User: The target is a RidA family protein from Actinomycetes.

Target sequence: MPSGLDAQVTNIFAHVRELMHAAGGSTDDIVKMTFYLTDYRNRDALNREWVAMFPDPASRPTRQVMRADFDGATEVQADLVAILE

Starting minibinder: SPRLTMEVEAAPGPPSAELLAAVRALAEAARRAGLRRLTIRLNYVDAPDPDEPPRVRRRIRFAPAGDPDDD

Predicted starting complex, target first:
């Protein structure tokens, strides 16, 4: 059971992809994402997943990253805004 | 301006079929109402307890009118 920040970030991005498809759009419809991390300085997994999901820097959404604390084993929370056709 | 806002618990592994069906239904209803803007909040959870009622650990509220998308 992955409990580390890296595994949670990977899980969050997999959810984002599937949720956007279920909504009838794609990750290309995302215009902004905000990430809240317990370990604000450890962004390796976030940056890897970010570039994988948004490989073209000219079309990449706006990104914010902030430090936060959560209850339990949670180490990441993400918000997204999308405009659907 | 009105928009569809969803708060989702992201458990380990892929999203459940039930979650995906719910997202599809909400997005279709929003489209019929002319709403194009979607906000999703994803909260990681270790393992949802199927016998426990849905749990919201934190709420971030948006003011519908006059609330800018960026800070």
């Amino acid at each position: 059971m992955p409990s580390g920040l890296d595994a949670q970030v990977t899980n969050i991005f997999a959810h984002v992809r599937e949720l956007m498809h279920a909504a009838g759009g794609s990750t290309d419809d995302i215009v902004k994402m905000t990430f809240y991390l317990t370990d604000y300085r450890n962004r390796d997994a976030l940056n890897r997943e970010w570039v994988a999901m948004f490989p073209d820097p000219a079309s990449r959404p706006t990104r914010q990253v902030m430090r936060a604390d959560f209850d339990g084993a949670t180490e990441v929370q993400a918000d997204l805004v999308a405009i659907l056709e | 301006s009105p928009r569809l806002t969803m708060e989702v618990e992201a458990a380990p592994g892929p999203p459940s079929a039930e979650l995906l069906a719910a997202v599809r239904a909400l997005a279709e209803a929003a489209r019929r109402a002319g709403l194009r803007r979607l906000t999703i909040r994803l909260n990681y959870v270790d393992a949802p307890d199927p016998d426990e009622p849905p749990r919201v650990r934190r709420r971030i509220r948006f003011a519908p009118a006059g609330d800018p998308d960026d800070d």

All structures and binding effects here are computed, and only experiments could confirm them.

Binder V23 touches target A22 and A23, while binder L38, I40 and Y44 hydrogen-bond through their backbones to target A82, L80 and T74. Does V23->I + L38->D + I40->S + Y44->S compromise recognition of the target?

Expert: Yes, predicted recognition is compromised, so the start remains the running best. The binder sits differently: I23 keeps its partners, but D38, S40 and S44 make no lasting contact. Small polar side chains probably suit this hydrophobic stretch of the target poorly, though no single substitution can be blamed.

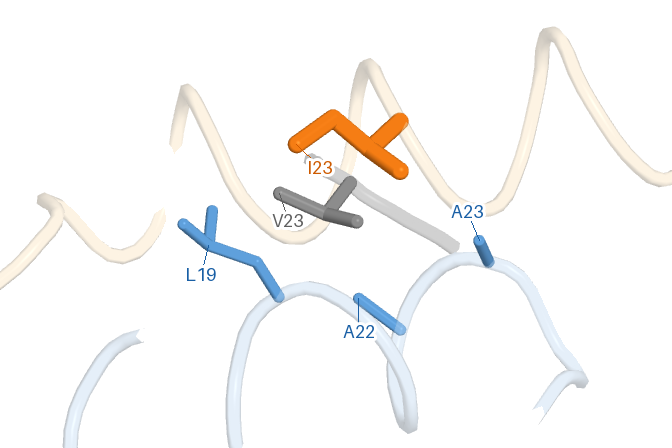
V23->I near target L19, A22 and A23, with the old side chain gray, the new one orange and target residues blue. The close-ups each come from a single predicted structure, whose polar contacts are dashed; the text goes by what most predictions agree on, which may be fewer bonds.

User: Binder R24 grazes target A22, and binder I60 has no stable partner. Rank R24->M + I60->V against the running best: which binds more strongly?

Expert: Neither; they look equivalent in the predictions, and the pair is dropped. M24 still just reaches target A22 and V60 stays off the interface, which may explain the tolerance.

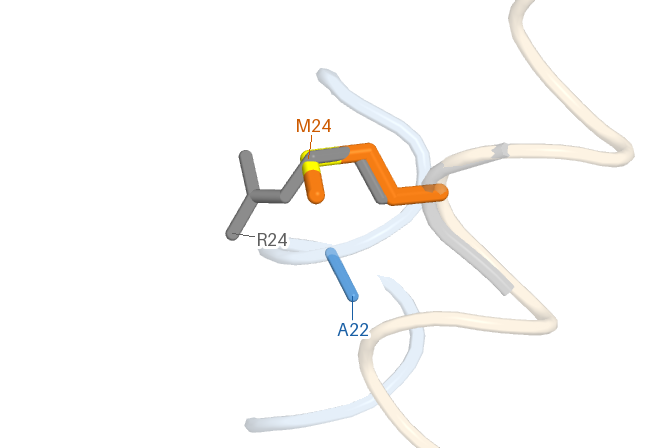
R24->M beside target A22.

User: The backbone of binder G13, in a loop, hydrogen-bonds to target N11. Is G13->E + I60->A an improvement over the running best?

Expert: No, it's predicted to be on par and is not kept. The pose shifts, the E13 backbone bonds to target H15 instead, and A60 meets target Y36, with no apparent net gain.

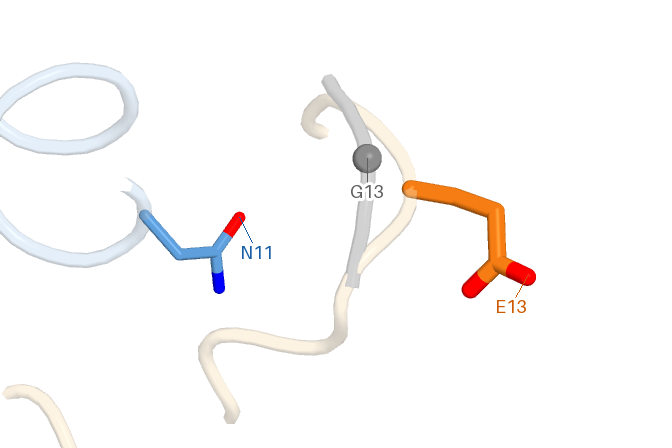
G13->E beside target N11.

User: Binder A27, on the helix, rests against target A23, and loop residue D46 skims target A73. Evaluate how A27->V + D46->L affects this binder.

Expert: It probably matches the running best, which stays. Both new residues keep the old contacts, so the added hydrophobic bulk seems to find little more to cover.

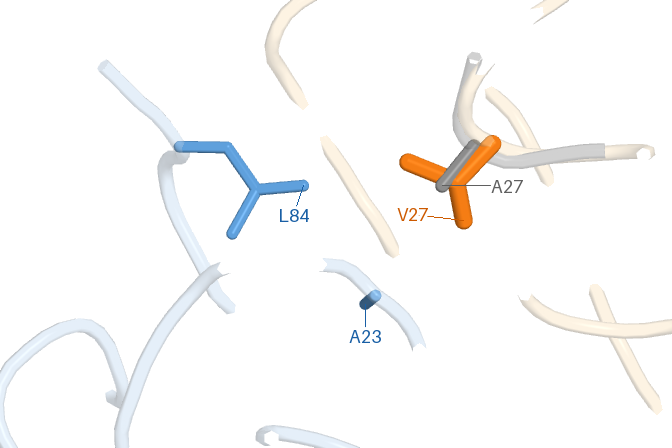
A27->V near target A23 and L84.

User: Binder P15, in the loop, lies against target H15 and E18, and strand residue N43 against target Q77. Does P15->L + N43->V compromise recognition?

Expert: No, predicted recognition improves, making this the running best. L15 reaches target L19 as well as H15 and E18, V43 keeps target Q77, and binder T39 now meets target V81. Leucine may cover the target helix better, and valine favors strand geometry, but this step cannot separate their effects.

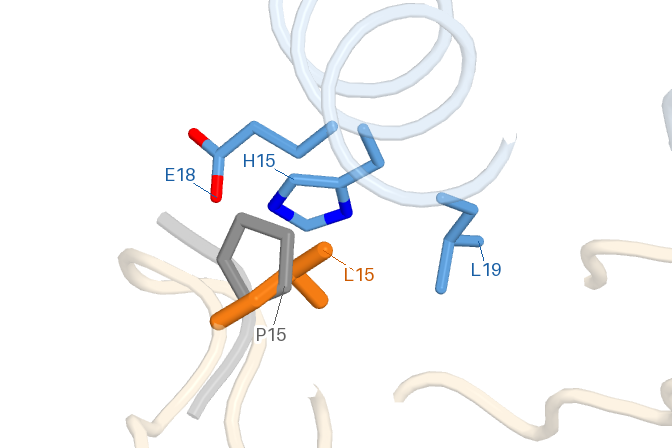
P15->L with target H15, E18 and L19.

User: Binder A33 is off the interface, while Y44 now touches target Q8 and pairs backbones with target V76. Rank A33->R + Y44->F against the running best.

Expert: The running best is predicted to bind far more strongly. R33 finds no partner, and F44 touches target Q8 and N11, its backbone bond moving to target T74. Losing the hydroxyl may unsettle this end of the binder strand, though the arginine could also contribute.

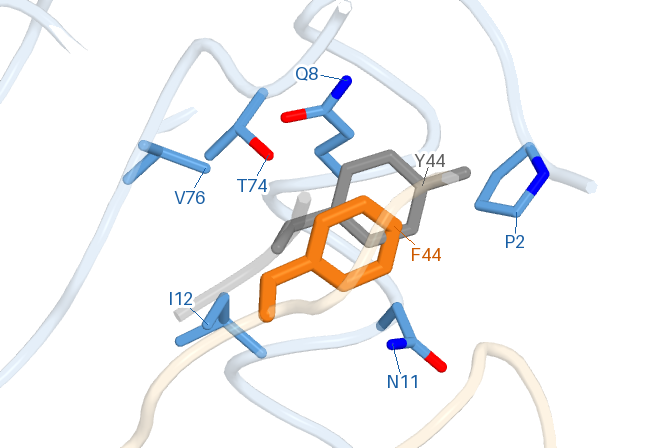
Y44->F among target P2, Q8, N11, I12, T74 and V76.

User: Binder R36 hydrogen-bonds to the backbone of target L84 through both its side chain and backbone, and I60 brushes target L19. Is R36->W + I60->Y an improvement?

Expert: No, it's a large predicted step backward. W36 keeps the backbone pairing and leans on target I83 but loses the side-chain bond, while Y60 makes no lasting contact. That lost bond may matter, or the bulky rings may disturb the binder's fit.

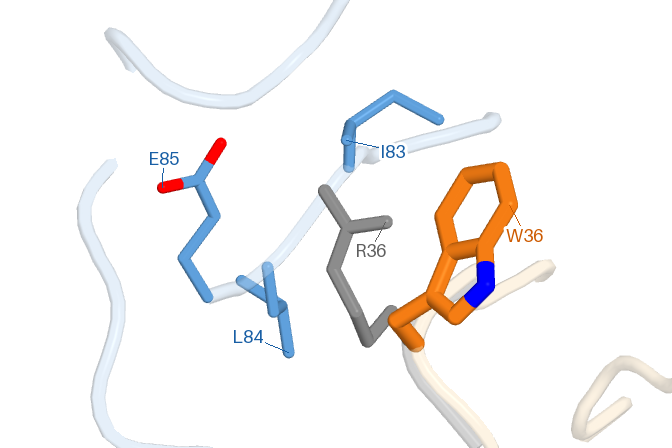
R36->W beside target I83, L84 and E85.

User: Binder L15 covers target H15, E18 and L19, and Y44 meets target Q8 and V76. Evaluate L15->F + Y44->A against the running best.

Expert: It probably underperforms and is discarded. In a shifted pose, F15 keeps its partners and A44 touches target Q8, I12, T74 and V76. These contacts don't explain the decline, though the binder loses others at target V81 and A23.

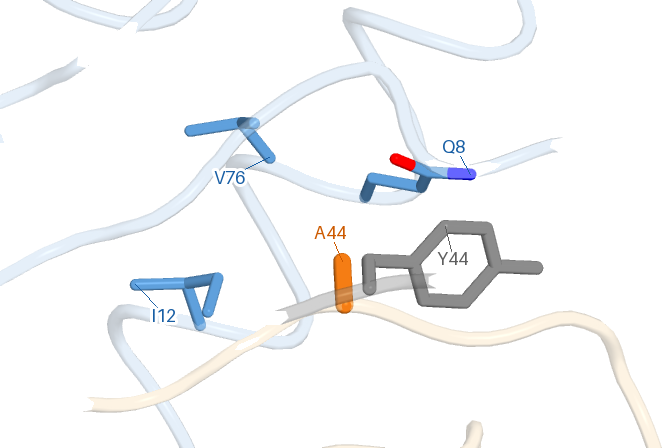
Y44->A with target Q8, I12 and V76.

User: Binder L42 touches target I12 and pairs backbones with target A78, while I60 grazes target L19. Does L42->V + I60->L compromise recognition?

Expert: Yes, predicted recognition is severely compromised, so the running best stands. V42 keeps the backbone pairing but loses target I12, and L60 sits clear of the target. Valine is plausibly too short to reach the target helix, although its effect is not isolated.

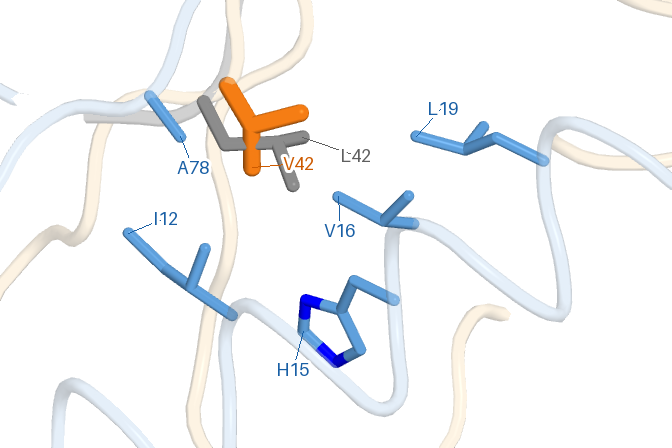
L42->V among target I12, H15, V16, L19 and A78.

User: The binder's own L19 now has no stable target contact, and its T39 rests on target V81. Which binds more strongly, L19->D + T39->S or the running best?

Expert: The variant appears stronger in the predictions and becomes the running best. D19 stays off the interface, and S39 only skims target L80 and V81. The benefit may be indirect: binder L42 and V56 gain contact with target H15, while binder L15 trades target H15 and L19 for a backbone bond to E18.

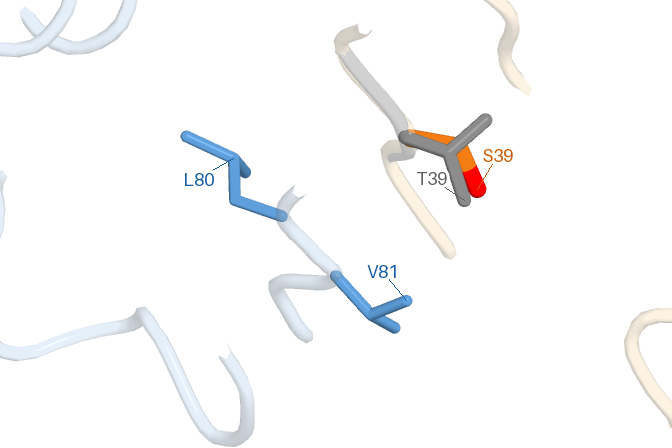
T39->S beside target L80 and V81.

User: Binder S1 has no target partner, and R37 lies across target V81 and I83. Is S1->G + R37->L an improvement?

Expert: No, it's computed to be on par and is set aside. G1 remains free, and L37 touches target I83 alone. Arginine's charge seems dispensable beside these hydrophobic residues.

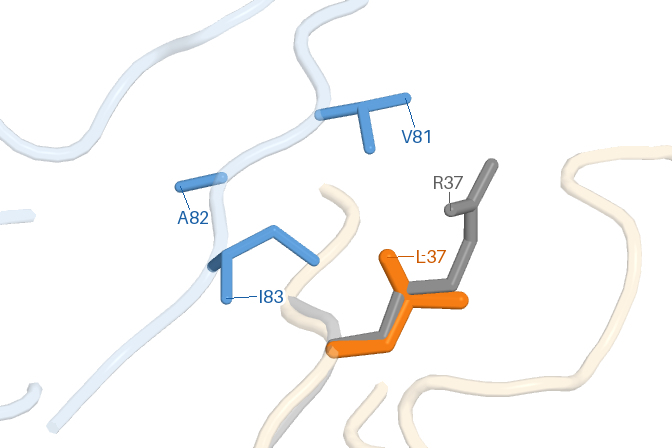
R37->L near target V81, A82 and I83.

User: Binder L26 is off the interface, R37 meets target V81 and I83, L38 meets target M20, A82 and L84, and R58 meets target L19. Evaluate L26->K + R37->L + L38->A + R58->S.

Expert: It probably outperforms the running best and takes its place. L37 covers target V81 and I83, a reasonable hydrophobic match. A38 keeps its backbone bond to target A82 and its contact with L84, S58 just brushes target L19, and K26 stays clear. The binder loop also gains bonds from G13 to target N11 and H15, so the combination may seat the binder better overall.

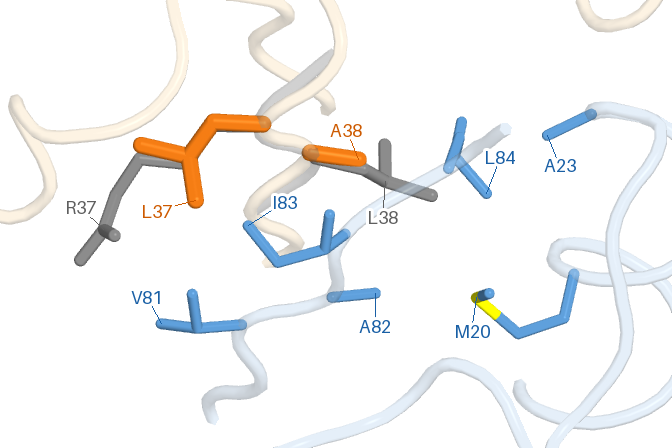
L38->A + R37->L among target M20, A23, V81, A82, I83 and L84.

User: Binder A33 has no partner, and A38 meets target A82 and L84. Does A33->L + A38->L compromise recognition?

Expert: No, predicted recognition is unaffected, and both alanines stay. L33 remains off the target, while L38 keeps the backbone bond to target A82 but loses L84. This suggests that alanine at 38 does not by itself explain the previous gain.

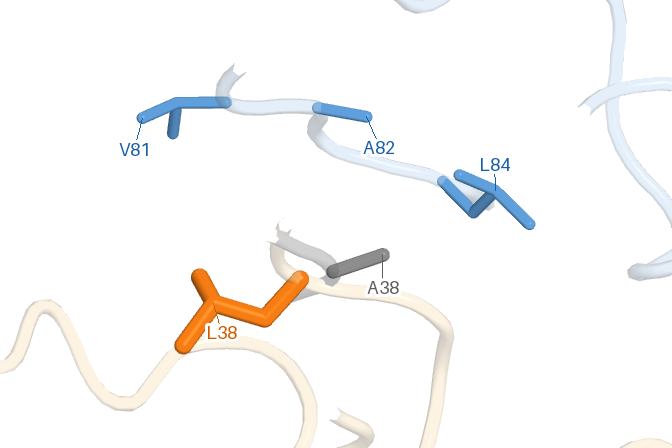
A38->L beside target V81, A82 and L84.

User: Binder P12 grazes target N11, L20 touches target E18 and A22, L37 covers target V81 and I83, and L42 nestles against target I12, V16 and A78. Rank P12->Q + L20->I + L37->E + L42->A against the running best.

Expert: The running best is expected to bind far more strongly. Q12 meets target N11, I20 loses target E18, and E37 puts a charge against the same hydrophobic partners. A42 retains only its backbone bond to target A78. As with valine, shortening binder L42 is a likely cause, though the other substitutions may share the blame.

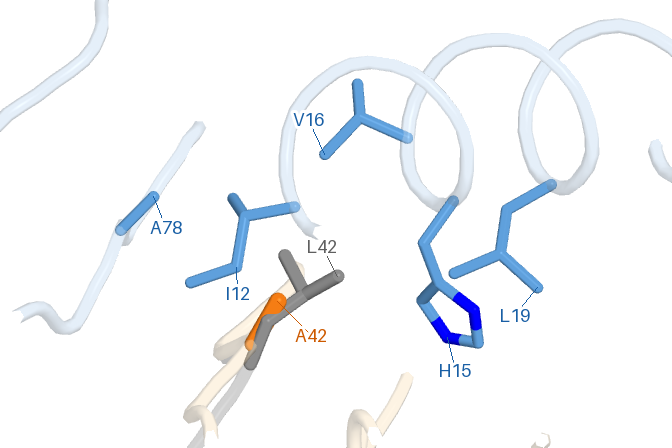
L42->A among target I12, H15, V16, L19 and A78.

User: Binder R41 forms a salt bridge with target D79, and I60 skims target L19. Is R41->E + I60->L an improvement?

Expert: No, it's modelled as on par and is not carried forward. E41 loses the bridge and only brushes target Q77, A78 and D79, while L60 behaves like isoleucine. The bridge apparently adds little, and tolerance of L60 here points toward L42->V as the trouble in that earlier step.

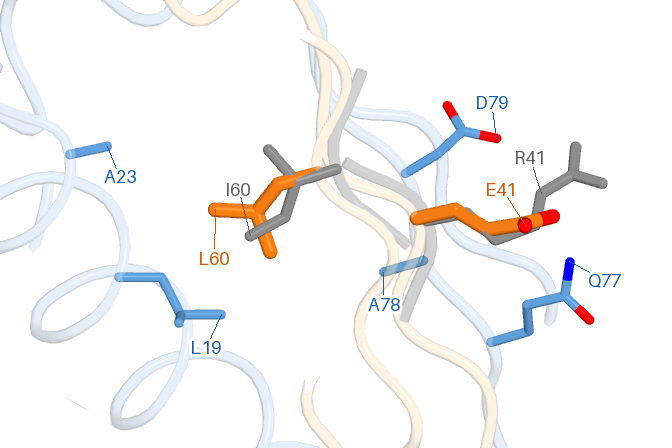
R41->E + I60->L with target L19, A23, Q77, A78 and D79.

User: Binder A11 just reaches target H15, and A38 meets target A82 and L84. Evaluate A11->P + A38->L against the running best.

Expert: It probably matches the running best, which is retained. P11 remains marginal at target H15, and L38 again keeps the bond to target A82. Backbone pairing seems to matter more here than the choice between alanine and leucine.

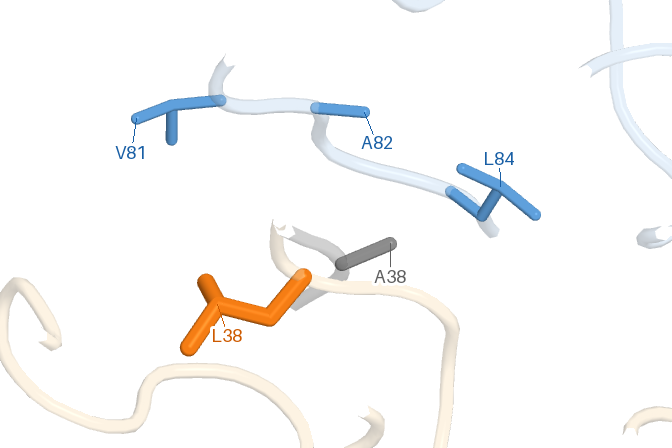
A38->L near target V81, A82 and L84.

User: Which design is best overall, and what does this target want from a binder?

Expert: The best carries P15->L + N43->V, then L19->D + T39->S, then L26->K + R37->L + L38->A + R58->S, and is predicted to bind far better than the start.

Final sequence: SPRLTMEVEAAPGPLSAEDLAAVRAKAEAARRAGLRLASIRLVYVDAPDPDEPPRVRSRIRFAPAGDPDDD

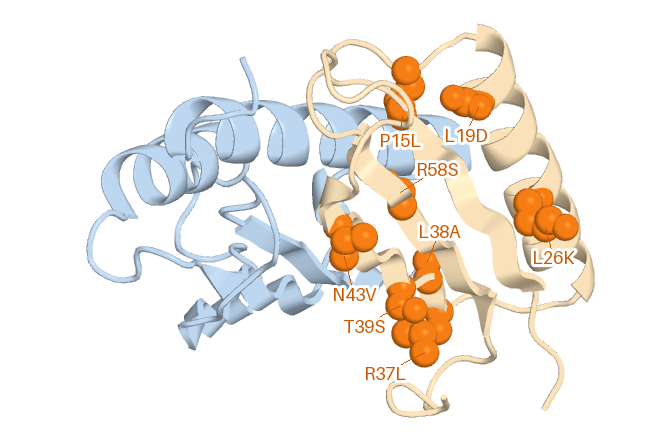
The final complex, with the target pale blue, the binder pale orange and side chains that differ from the start as orange spheres.

The predictions favor a binder strand running along the target's strand, with binder positions 36, 38, 40 and 42 pairing backbones with target L84, A82, L80 and A78. Hydrophobic side chains reach from it to the target helix: I40 to target L19, and L42 to target I12 and V16. At its ends, they favor arginine at 36 and tyrosine at 44, the latter among target Q8, N11, I12 and T74. Binder L15, L20, V23 and A27 add nonpolar cover along the target helix from H15 to A23.

There is latitude for arginine or leucine at binder position 37 and alanine or leucine at 38, and the salt bridge at 41 looks optional. The predictions disfavor shortening L42, replacing Y44, putting small polar residues at 38 and 40, and placing bulky aromatics at 36 and 60, though each warning rests on substitutions made in combination.